The binding site on this N-acetyltransferase from Kribbella posed a mixed chemical problem: a helix carrying both greasy and charged side chains lay beside a long loop with prolines, hydroxyl groups and a tryptophan. The binder facing it was a 91-residue minibinder. All structures and binding outcomes here came from computation, and none was measured experimentally.

Target sequence: MLIDPRPSDDPALTLLLDLALKELFTRYPDSPSTHWVDPATSFLVALDDGDGLGCIGLMPVHDGVGEIKRMFVHENHRGQGIARRLVASVEAVARHRGATSLRLATGTRQPEAVALYESLGYRAISPYGKYVHDPLARCYAKRLT

Starting binder: GLEDVEVKGLSEDETDRALNRIANELKKAKTVEELKEKLDLVVDKLTVSQARNILLFLLEFGDPEIAYEAVAEVMGRKFPGFRERVERNRR

Predicted structure:
């Protein structure tokens, strides 16, 4: 398994992002949203023999703060530590780009993501940006050293 | 209406709200012809990535047969290859 940067039009990434979006629709059916991702987001893709196993996005680092977007592991490849490796890889990229902290938003109906980020040293923070008005959003951050 | 919604040059929060407004108005369409008319009002404001997100939204929250037909025709005129991708995805 390799974790590499991929462009926004990469076929493996596009499939993973479509699957991630469909999963969000299923988890939040009463608050319909497009859940679009800012095109300035860069992505890492976990690949095995050409198959996309998972992805993670990083928004541009601004004032030392990076933001994780759309971390997703294909349902057939969960429970194998892929998400932990994706987060570790994106933290390394963020540090290289000058981040001293990473933040993210997940939600009340994504307990697996909450448990993962907490296990990796992320702590709950007050909602930020568009998430201030979303009662289902849960925001987390980690200081990078 | 949809003809007045701004999408380009907005903050992330404003863009998210604009796309959600567009998507929720589009899901109200009850015929292919109605959805095509609504799509024509916004198609020039959208990127191909936003068009894909709107299609997936309409497949989940609207009528999937109406969504496939209307989106393939309207977005296919603007984005080369889009109709072929929609039809491949249908399988």
């Amino acid at each position: 398994m390799l974790i590499d940067p991929r462009p926004s039009d990469d076929p493996a990434l596009t499939l993973l992002l479509d699957l991630a979006l469909k999963e969000l629709f299923t988890r939040y059916p009463d608050s319909p949203s497009t859940h679009w991702v800012d095109p300035a987001t860069s992505f890492l893709v976990a690949l095995d023999d050409g198959d996309g196993l998972g992805c993670i996005g990083l928004m541009p680092v601004h004032d030392g703060v990076g933001e994780i977007k759309r971390m997703f592991v294909h349902e057939n490849h969960r429970g194998q530590g892929i998400a932990r490796r994706l987060v570790a890889s994106v933290e390394a990229v963020a540090r290289h780009r000058g981040a001293t902290s990473l933040r993210l938003a997940t939600g009340t109906r994504q307990p697996e993501a909450v448990a993962l980020y907490e296990s990796l040293g992320y702590r709950a923070i007050s909602p930020y940006g568009k998430y201030v008005h979303d009662p289902l959003a849960r925001c987390y951050a980690k200081r990078l050293t | 209406g949809l003809e007045d919604v701004e999408v380009k040059g907005l903050s992330e929060d404003e863009t998210d709200r604009a796309l959600n407004r567009i998507a929720n108005e589009l899901k109200k369409a009850k015929t292919v012809e109605e959805l095509k008319e609504k799509l024509d009002l916004v198609v020039d404001k959208l990127t191909v990535s936003q068009a894909r997100n709107i299609l997936l939204f309409l497949l989940e929250f609207g009528d999937p047969e109406i969504a496939y037909e209307a989106v393939a025709e309207v977005m296919g005129r603007k984005f080369p290859g889009f109709r072929e991708r929609v039809e491949r995805n249908r399988r």

Each variant was built on the template, meaning the best design so far, and compared with it.

The first change was Glu12→Arg, in the binder's first helix. The glutamate had lain against target Met59, near Glu67, and formed a salt bridge with Lys69. The change likely disfavored complex formation severely. No reliable pose emerged, plausibly because an attraction to Lys69 had become a repulsion.

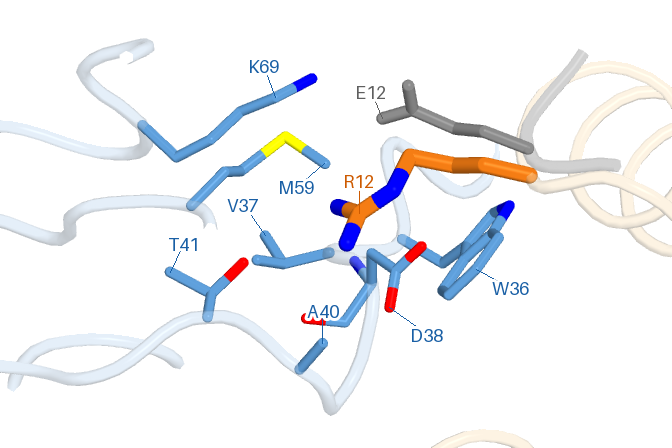
Glu12→Arg overlaid on the template's pose near target Asp38, Met59 and Lys69, with the old side chain gray, the new one orange and target residues blue. Here and below, any dashes link polar atoms that lie close in one sampled model; only those that persist from model to model count as bonds in the text.

Glu60→Asp shortened a third-helix residue that had rested on target Phe25. Per the model, it probably impaired recognition greatly, and the binder could not be placed with confidence. The charge was unchanged, so lost reach or aspartate's poorer fit in a helix may have been responsible.

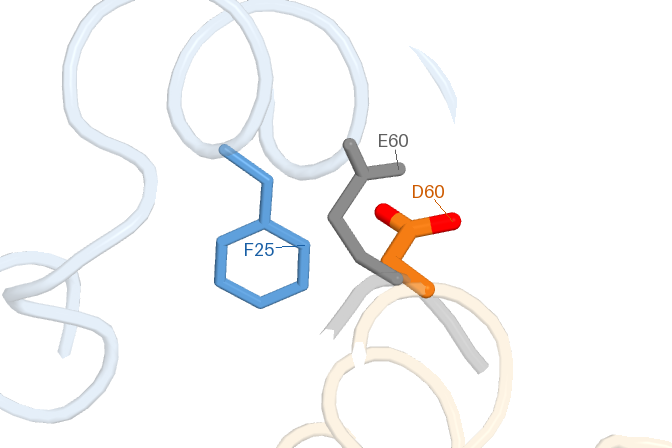
Glu60→Asp beside target Phe25.

Asp13→Trp/Phe57→Thr replaced an aspartate touching target Lys130 and a ring lying across target Phe25, Pro32, Ser33 and Thr34. Predicted affinity fell steeply, with no dependable pose. Threonine could hardly cover the same surface, though the bulky tryptophan may also have interfered.

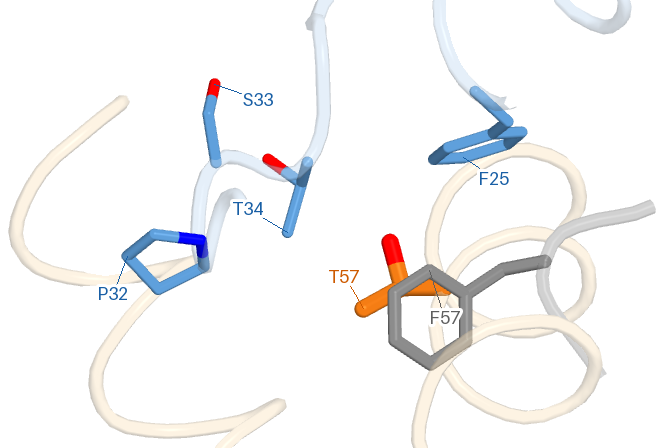
Phe57→Thr with target Phe25, Pro32, Ser33 and Thr34.

In Glu12→Lys/Asn53→Tyr, the partner of target Lys69 was changed along with an asparagine that touched target Leu21 and hydrogen-bonded to the Thr34 backbone. The modelled hold was far looser than the template's, and the pose was uncertain. Charge reversal at position 12 was again a suspect, although it was not isolated.

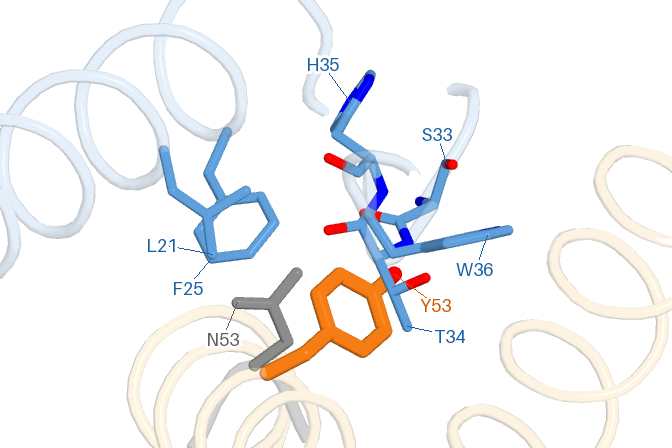
Asn53→Tyr overlaid on the template's pose near target Leu21, Phe25 and Thr34.

Asn20→Ile/Phe61→Val altered a residue hydrogen-bonded to target Ser33 and Thr34, and a ring nestled against target Phe25, Pro29 and Pro32. The pair likely disfavored binding heavily, leaving no convincing pose. Isoleucine's side chain cannot hydrogen-bond and valine offers less surface, so either could have contributed.

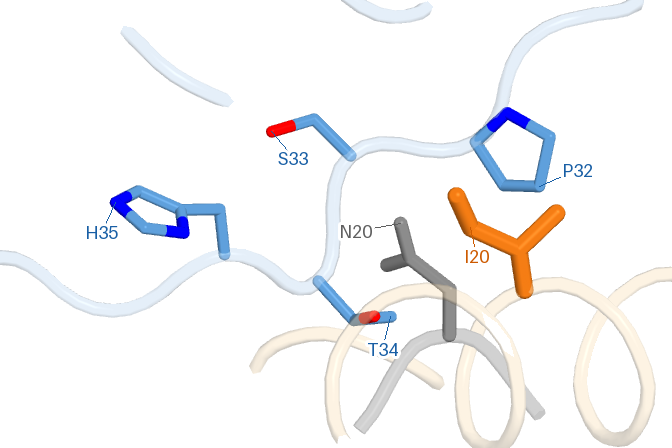
Asn20→Ile beside target Ser33 and Thr34.

Arg52→Glu reversed the charge of a residue salt-bridged to target Asp18. According to the model, recognition probably suffered badly, and no trustworthy pose was found. Placing one carboxylate beside another was the likely cost.

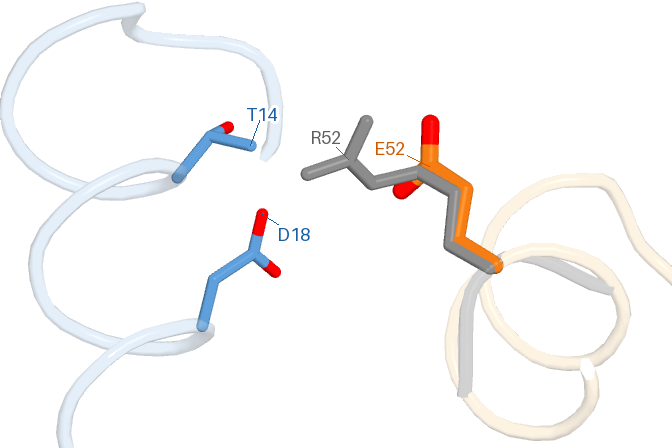
Arg52→Glu overlaid on the template's pose beside target Thr14 and Asp18.

Thr15→Val/Phe61→Ser changed a neighbor of target Trp36 and the ring on target Phe25 and the two prolines. Computed affinity fell. Val15 still met Trp36, but Ser61 only grazed Phe25, and binder Glu12 lost its bridge to target Lys69. Uncovering the nonpolar patch was a plausible cause.

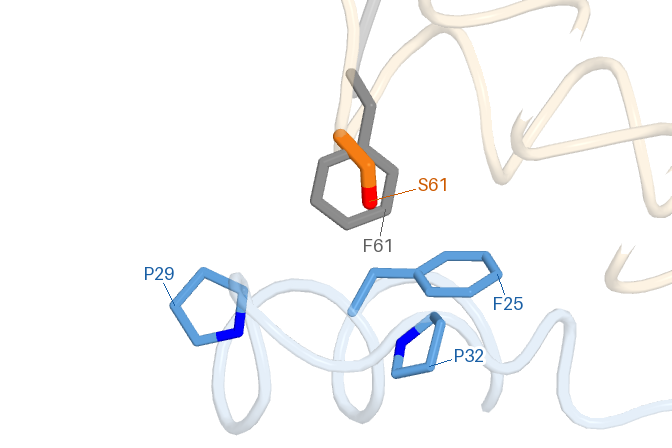
Thr15→Val's companion change, Phe61→Ser, with target Phe25, Pro29 and Pro32.

Asn53→Tyr/Glu60→His put rings in place of residues contacting target Leu21 and Thr34, and Phe25, respectively. The predicted hold was neither firmer nor looser, and the template stayed. Tyr53 added contact with target Phe25 and His60 reached Thr26, but binder Asn20 lost its hydrogen bonds to the loop. Gains and losses may have cancelled.

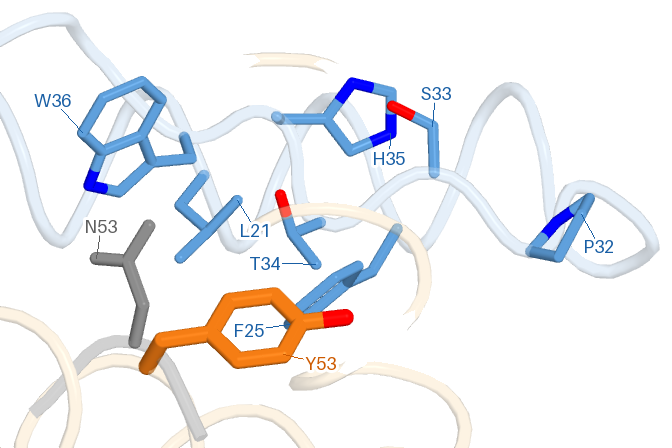
Asn53→Tyr among target Leu21, Phe25 and the loop from Pro32 to Trp36.

Ala23→Val/Asn53→Tyr paired the same tyrosine with a change to an alanine that had brushed target Thr34. This likely disfavored complex formation. Val23 made no lasting contact. Tyr53 kept the bond to the Thr34 backbone, but binder Asn20 lost its own and let go of Ser33, suggesting that the added bulk disturbed the loop's fit.

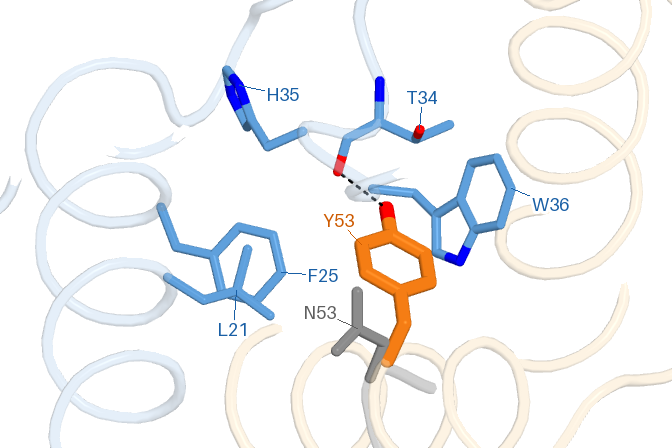
Asn53→Tyr with target Leu21, Phe25, Thr34 and Trp36.

Asn20→Asp, on its own, turned the amide bonded to target Ser33 and Thr34 into a carboxylate. Per the model, it probably enhanced recognition, and this variant became the template. Position 20 kept the same contacts, so these did not explain the gain. A charged acceptor may simply have bonded more strongly to hydroxyl and backbone NH groups.

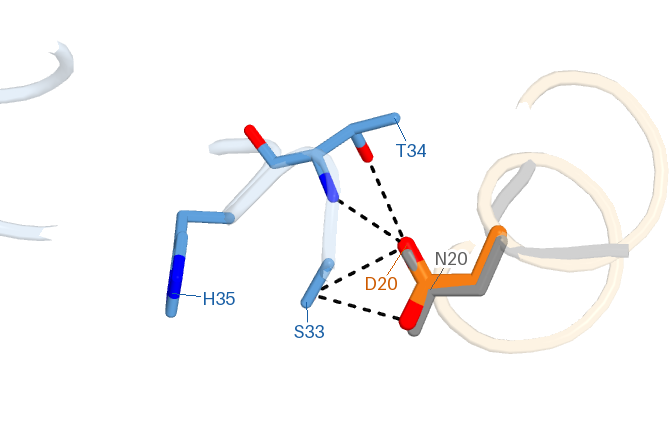
Asn20→Asp beside target Ser33, Thr34 and His35.

Asp40→Ser/Asn89→Phe changed a second-helix residue with no lasting target contact and a fifth-helix residue that skimmed target Asp18. Predicted affinity held steady, and neither change was kept. Ser40 stayed clear of the target and Phe89 only brushed Asp18 and Lys22, apparently too little to matter.

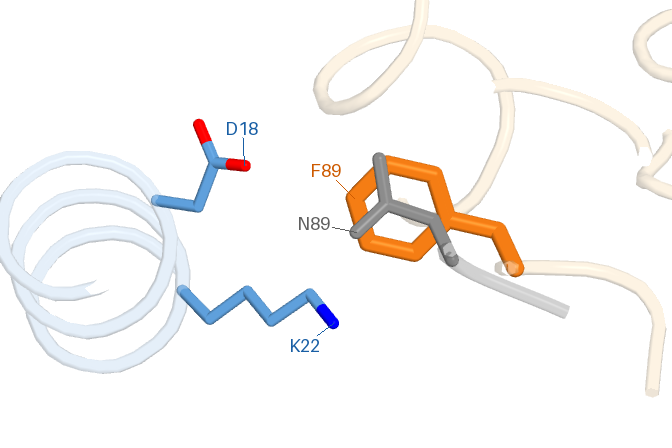
Asn89→Phe near target Asp18 and Lys22.

Phe57→Leu/Phe61→Leu replaced both rings covering target Phe25 and the nearby loop. The modelled hold was looser than the template's. Both leucines reached Phe25 but neither retained Pro32, and binder Asp20 lost its bond to Ser33. Hydrophobicity alone seemed insufficient, perhaps because flat rings stack well against proline.

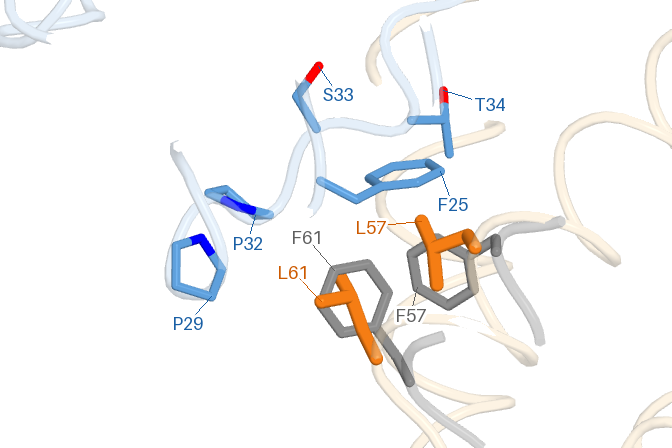
Phe57→Leu/Phe61→Leu with target Phe25, Pro29, Pro32, Ser33 and Thr34.

Leu19→Ala/Asp20→Ser trimmed a contact with target Trp36 and the hydrogen-bond partner of target Ser33 and Thr34. It likely disfavored binding. Ala19 still touched Trp36, whereas Ser20 scarcely reached Ser33 and lost the hydrogen bonds, probably being too short.

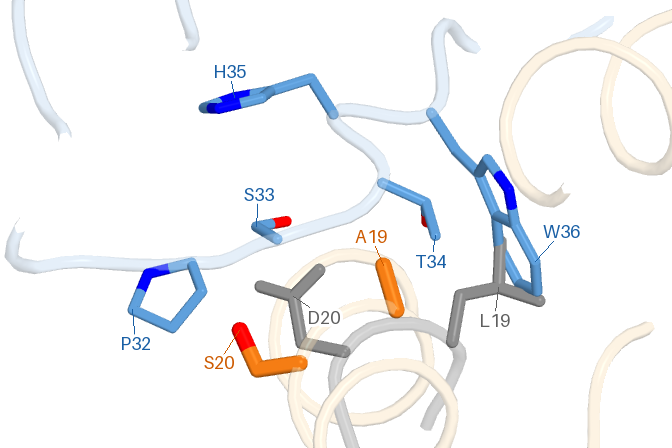
Leu19→Ala/Asp20→Ser along the target loop from Pro32 to Trp36.

Asn24→Gln/Phe61→Val lengthened a residue at the edge of target Pro32 and shrank the ring on target Phe25, Pro29 and Pro32. The model indicated that recognition was probably impaired. Gln24 settled on Pro32, but Val61 kept only Phe25, and binder Phe57 slipped off Pro32 and Ser33. The glutamine apparently could not replace the aromatic cover.

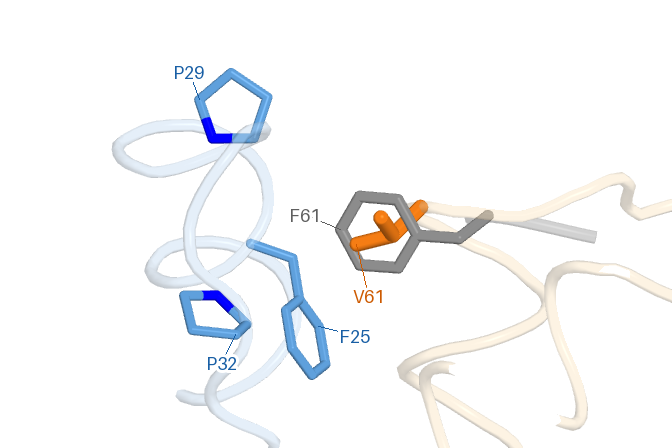
Phe61→Val with target Phe25, Pro29 and Pro32.

Glu60→His/Asn89→His placed histidines at the contact with target Phe25 and the light touch on target Asp18. Predicted affinity rose, and both passed into the template. His60 remained on Phe25, while His89 only skimmed Asp18 and Lys22. Ring-to-ring packing at position 60 may have helped, but the contacts changed too little to assign credit.

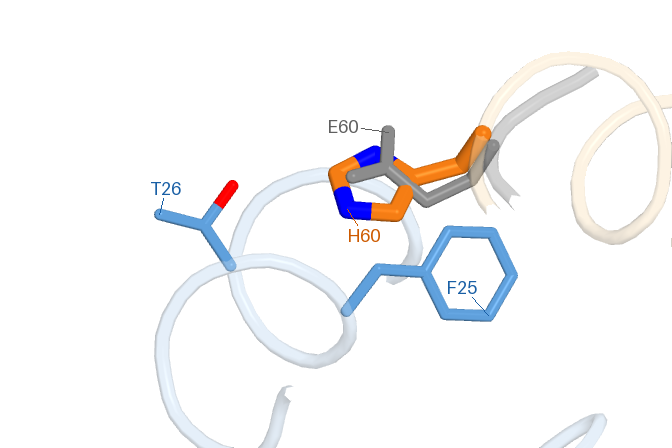
Glu60→His beside target Phe25 and Thr26.

Leu19→Trp/Phe57→Val enlarged the residue on target Trp36 and shrank the one spanning target Phe25 and the loop. The computed hold was much looser. Trp19 still met Trp36, but Val57 lost Pro32 and Ser33. That fitted the earlier results at position 57, though crowding by the tryptophan remained possible.

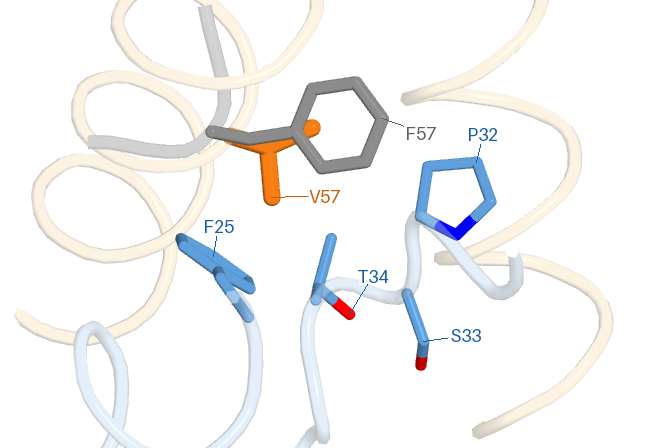
Phe57→Val with target Phe25, Pro32, Ser33 and Thr34.

Asp16→Thr/Arg85→Tyr changed a salt-bridge partner of target Lys130 and a fifth-helix residue that grazed target Thr14. The pair likely favored complex formation and was carried forward. Thr16 made only light contacts, while Tyr85 packed against target Asp18 and hydrogen-bonded to it, as binder Arg52 gave up its bridge there. Binder Glu12 gained contact with target Trp36 and a bond to the Asp38 backbone. Either rearrangement could have outweighed the lost salt bridges.

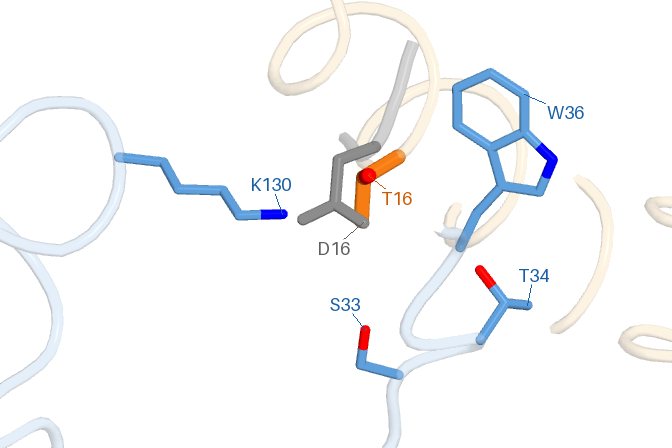
Asp16→Thr among target Ser33, Thr34, Trp36 and Lys130.

Asn53→Tyr/His89→Tyr replaced the asparagine on target Leu21 and Thr34, and a histidine that by now touched target Asp18 and hydrogen-bonded to Lys22. Per the model, recognition was probably impaired severely. Tyr53 bonded to the backbone of Pro32 and Ser33 instead of Thr34, Tyr89 bonded to Asp18 instead of Lys22, and binder Glu12 lost Trp36 and the Asp38 backbone. The larger rings may have shifted the binder's seating.

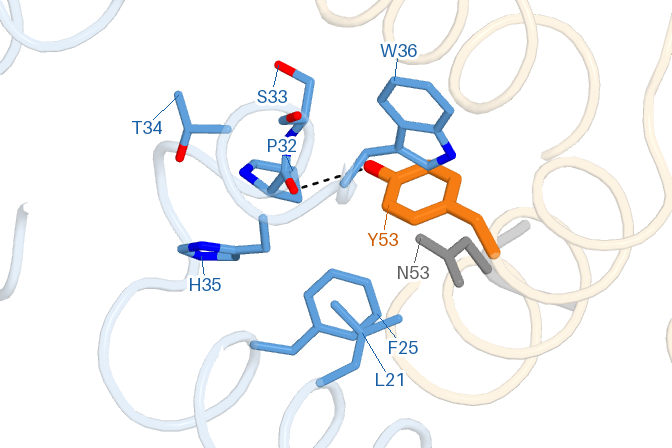
Asn53→Tyr near target Leu21, Phe25, Pro32, Ser33 and Trp36.

Glu12→Lys/Thr15→Ile changed a glutamate now bridging target Lys69 and Lys130, plus the threonine on target Trp36. Predicted affinity fell. Ile15 stayed on Trp36, and Lys12 formed a salt bridge with Asp38, but that probably did not repay the loss of the lysine partners.

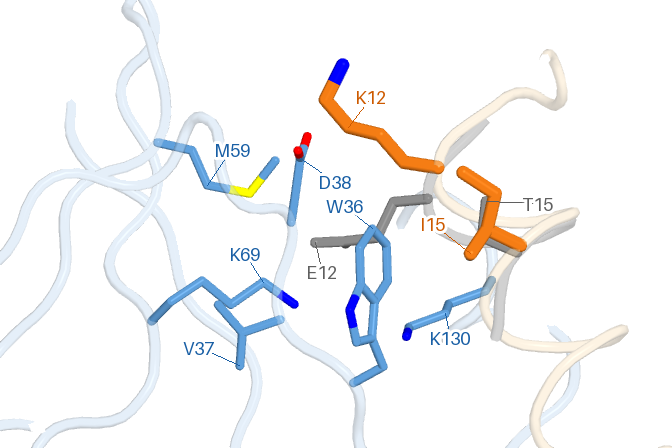
Glu12→Lys/Thr15→Ile with target Trp36, Asp38, Met59, Lys69 and Lys130.

The best design was therefore the template carrying Asp16→Thr/Asn20→Asp/Glu60→His/Arg85→Tyr/Asn89→His. It was predicted to bind far better than the starting design, with a confidently modelled interface.

Final binder: GLEDVEVKGLSEDETTRALDRIANELKKAKTVEELKEKLDLVVDKLTVSQARNILLFLLHFGDPEIAYEAVAEVMGRKFPGFREYVERHRR

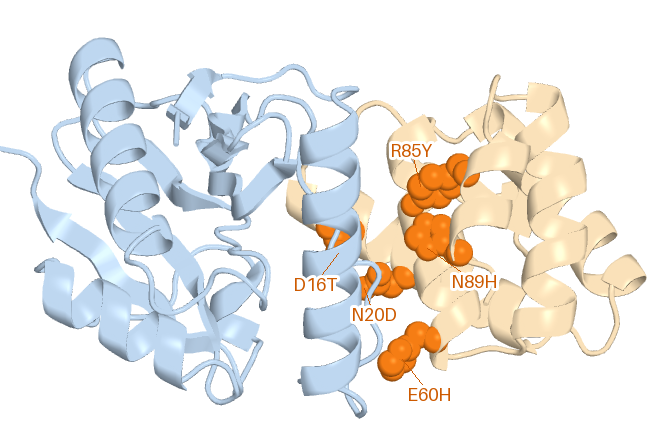
The final complex, with the target pale blue, the binder pale orange and side chains that differ from the start as orange spheres.

For this target, the predictions favored aromatic rings at binder positions 57 and 61, covering target Phe25 and the loop's prolines. Every variant with a smaller residue there did worse, although each carried a second change. The target's Ser33 and Thr34 were best served by aspartate at 20, the only gain traced to a single change, alongside a compact asparagine at 53. Binder Thr15 and Leu19 supplied packing on target Trp36, and Glu12 supplied a negative charge for target Lys69 and Lys130. Along the target helix, the favored design put histidine at 60 against Phe25, and had Tyr85 and His89 hydrogen-bonding to Asp18 and Lys22, respectively.

The predictions argued against a positive charge at binder position 12, a negative one at 52, and aspartate at 60. Variants with isoleucine or serine at 20 also fared poorly, and tyrosine at 53 never appeared in an improved design despite its extra contacts.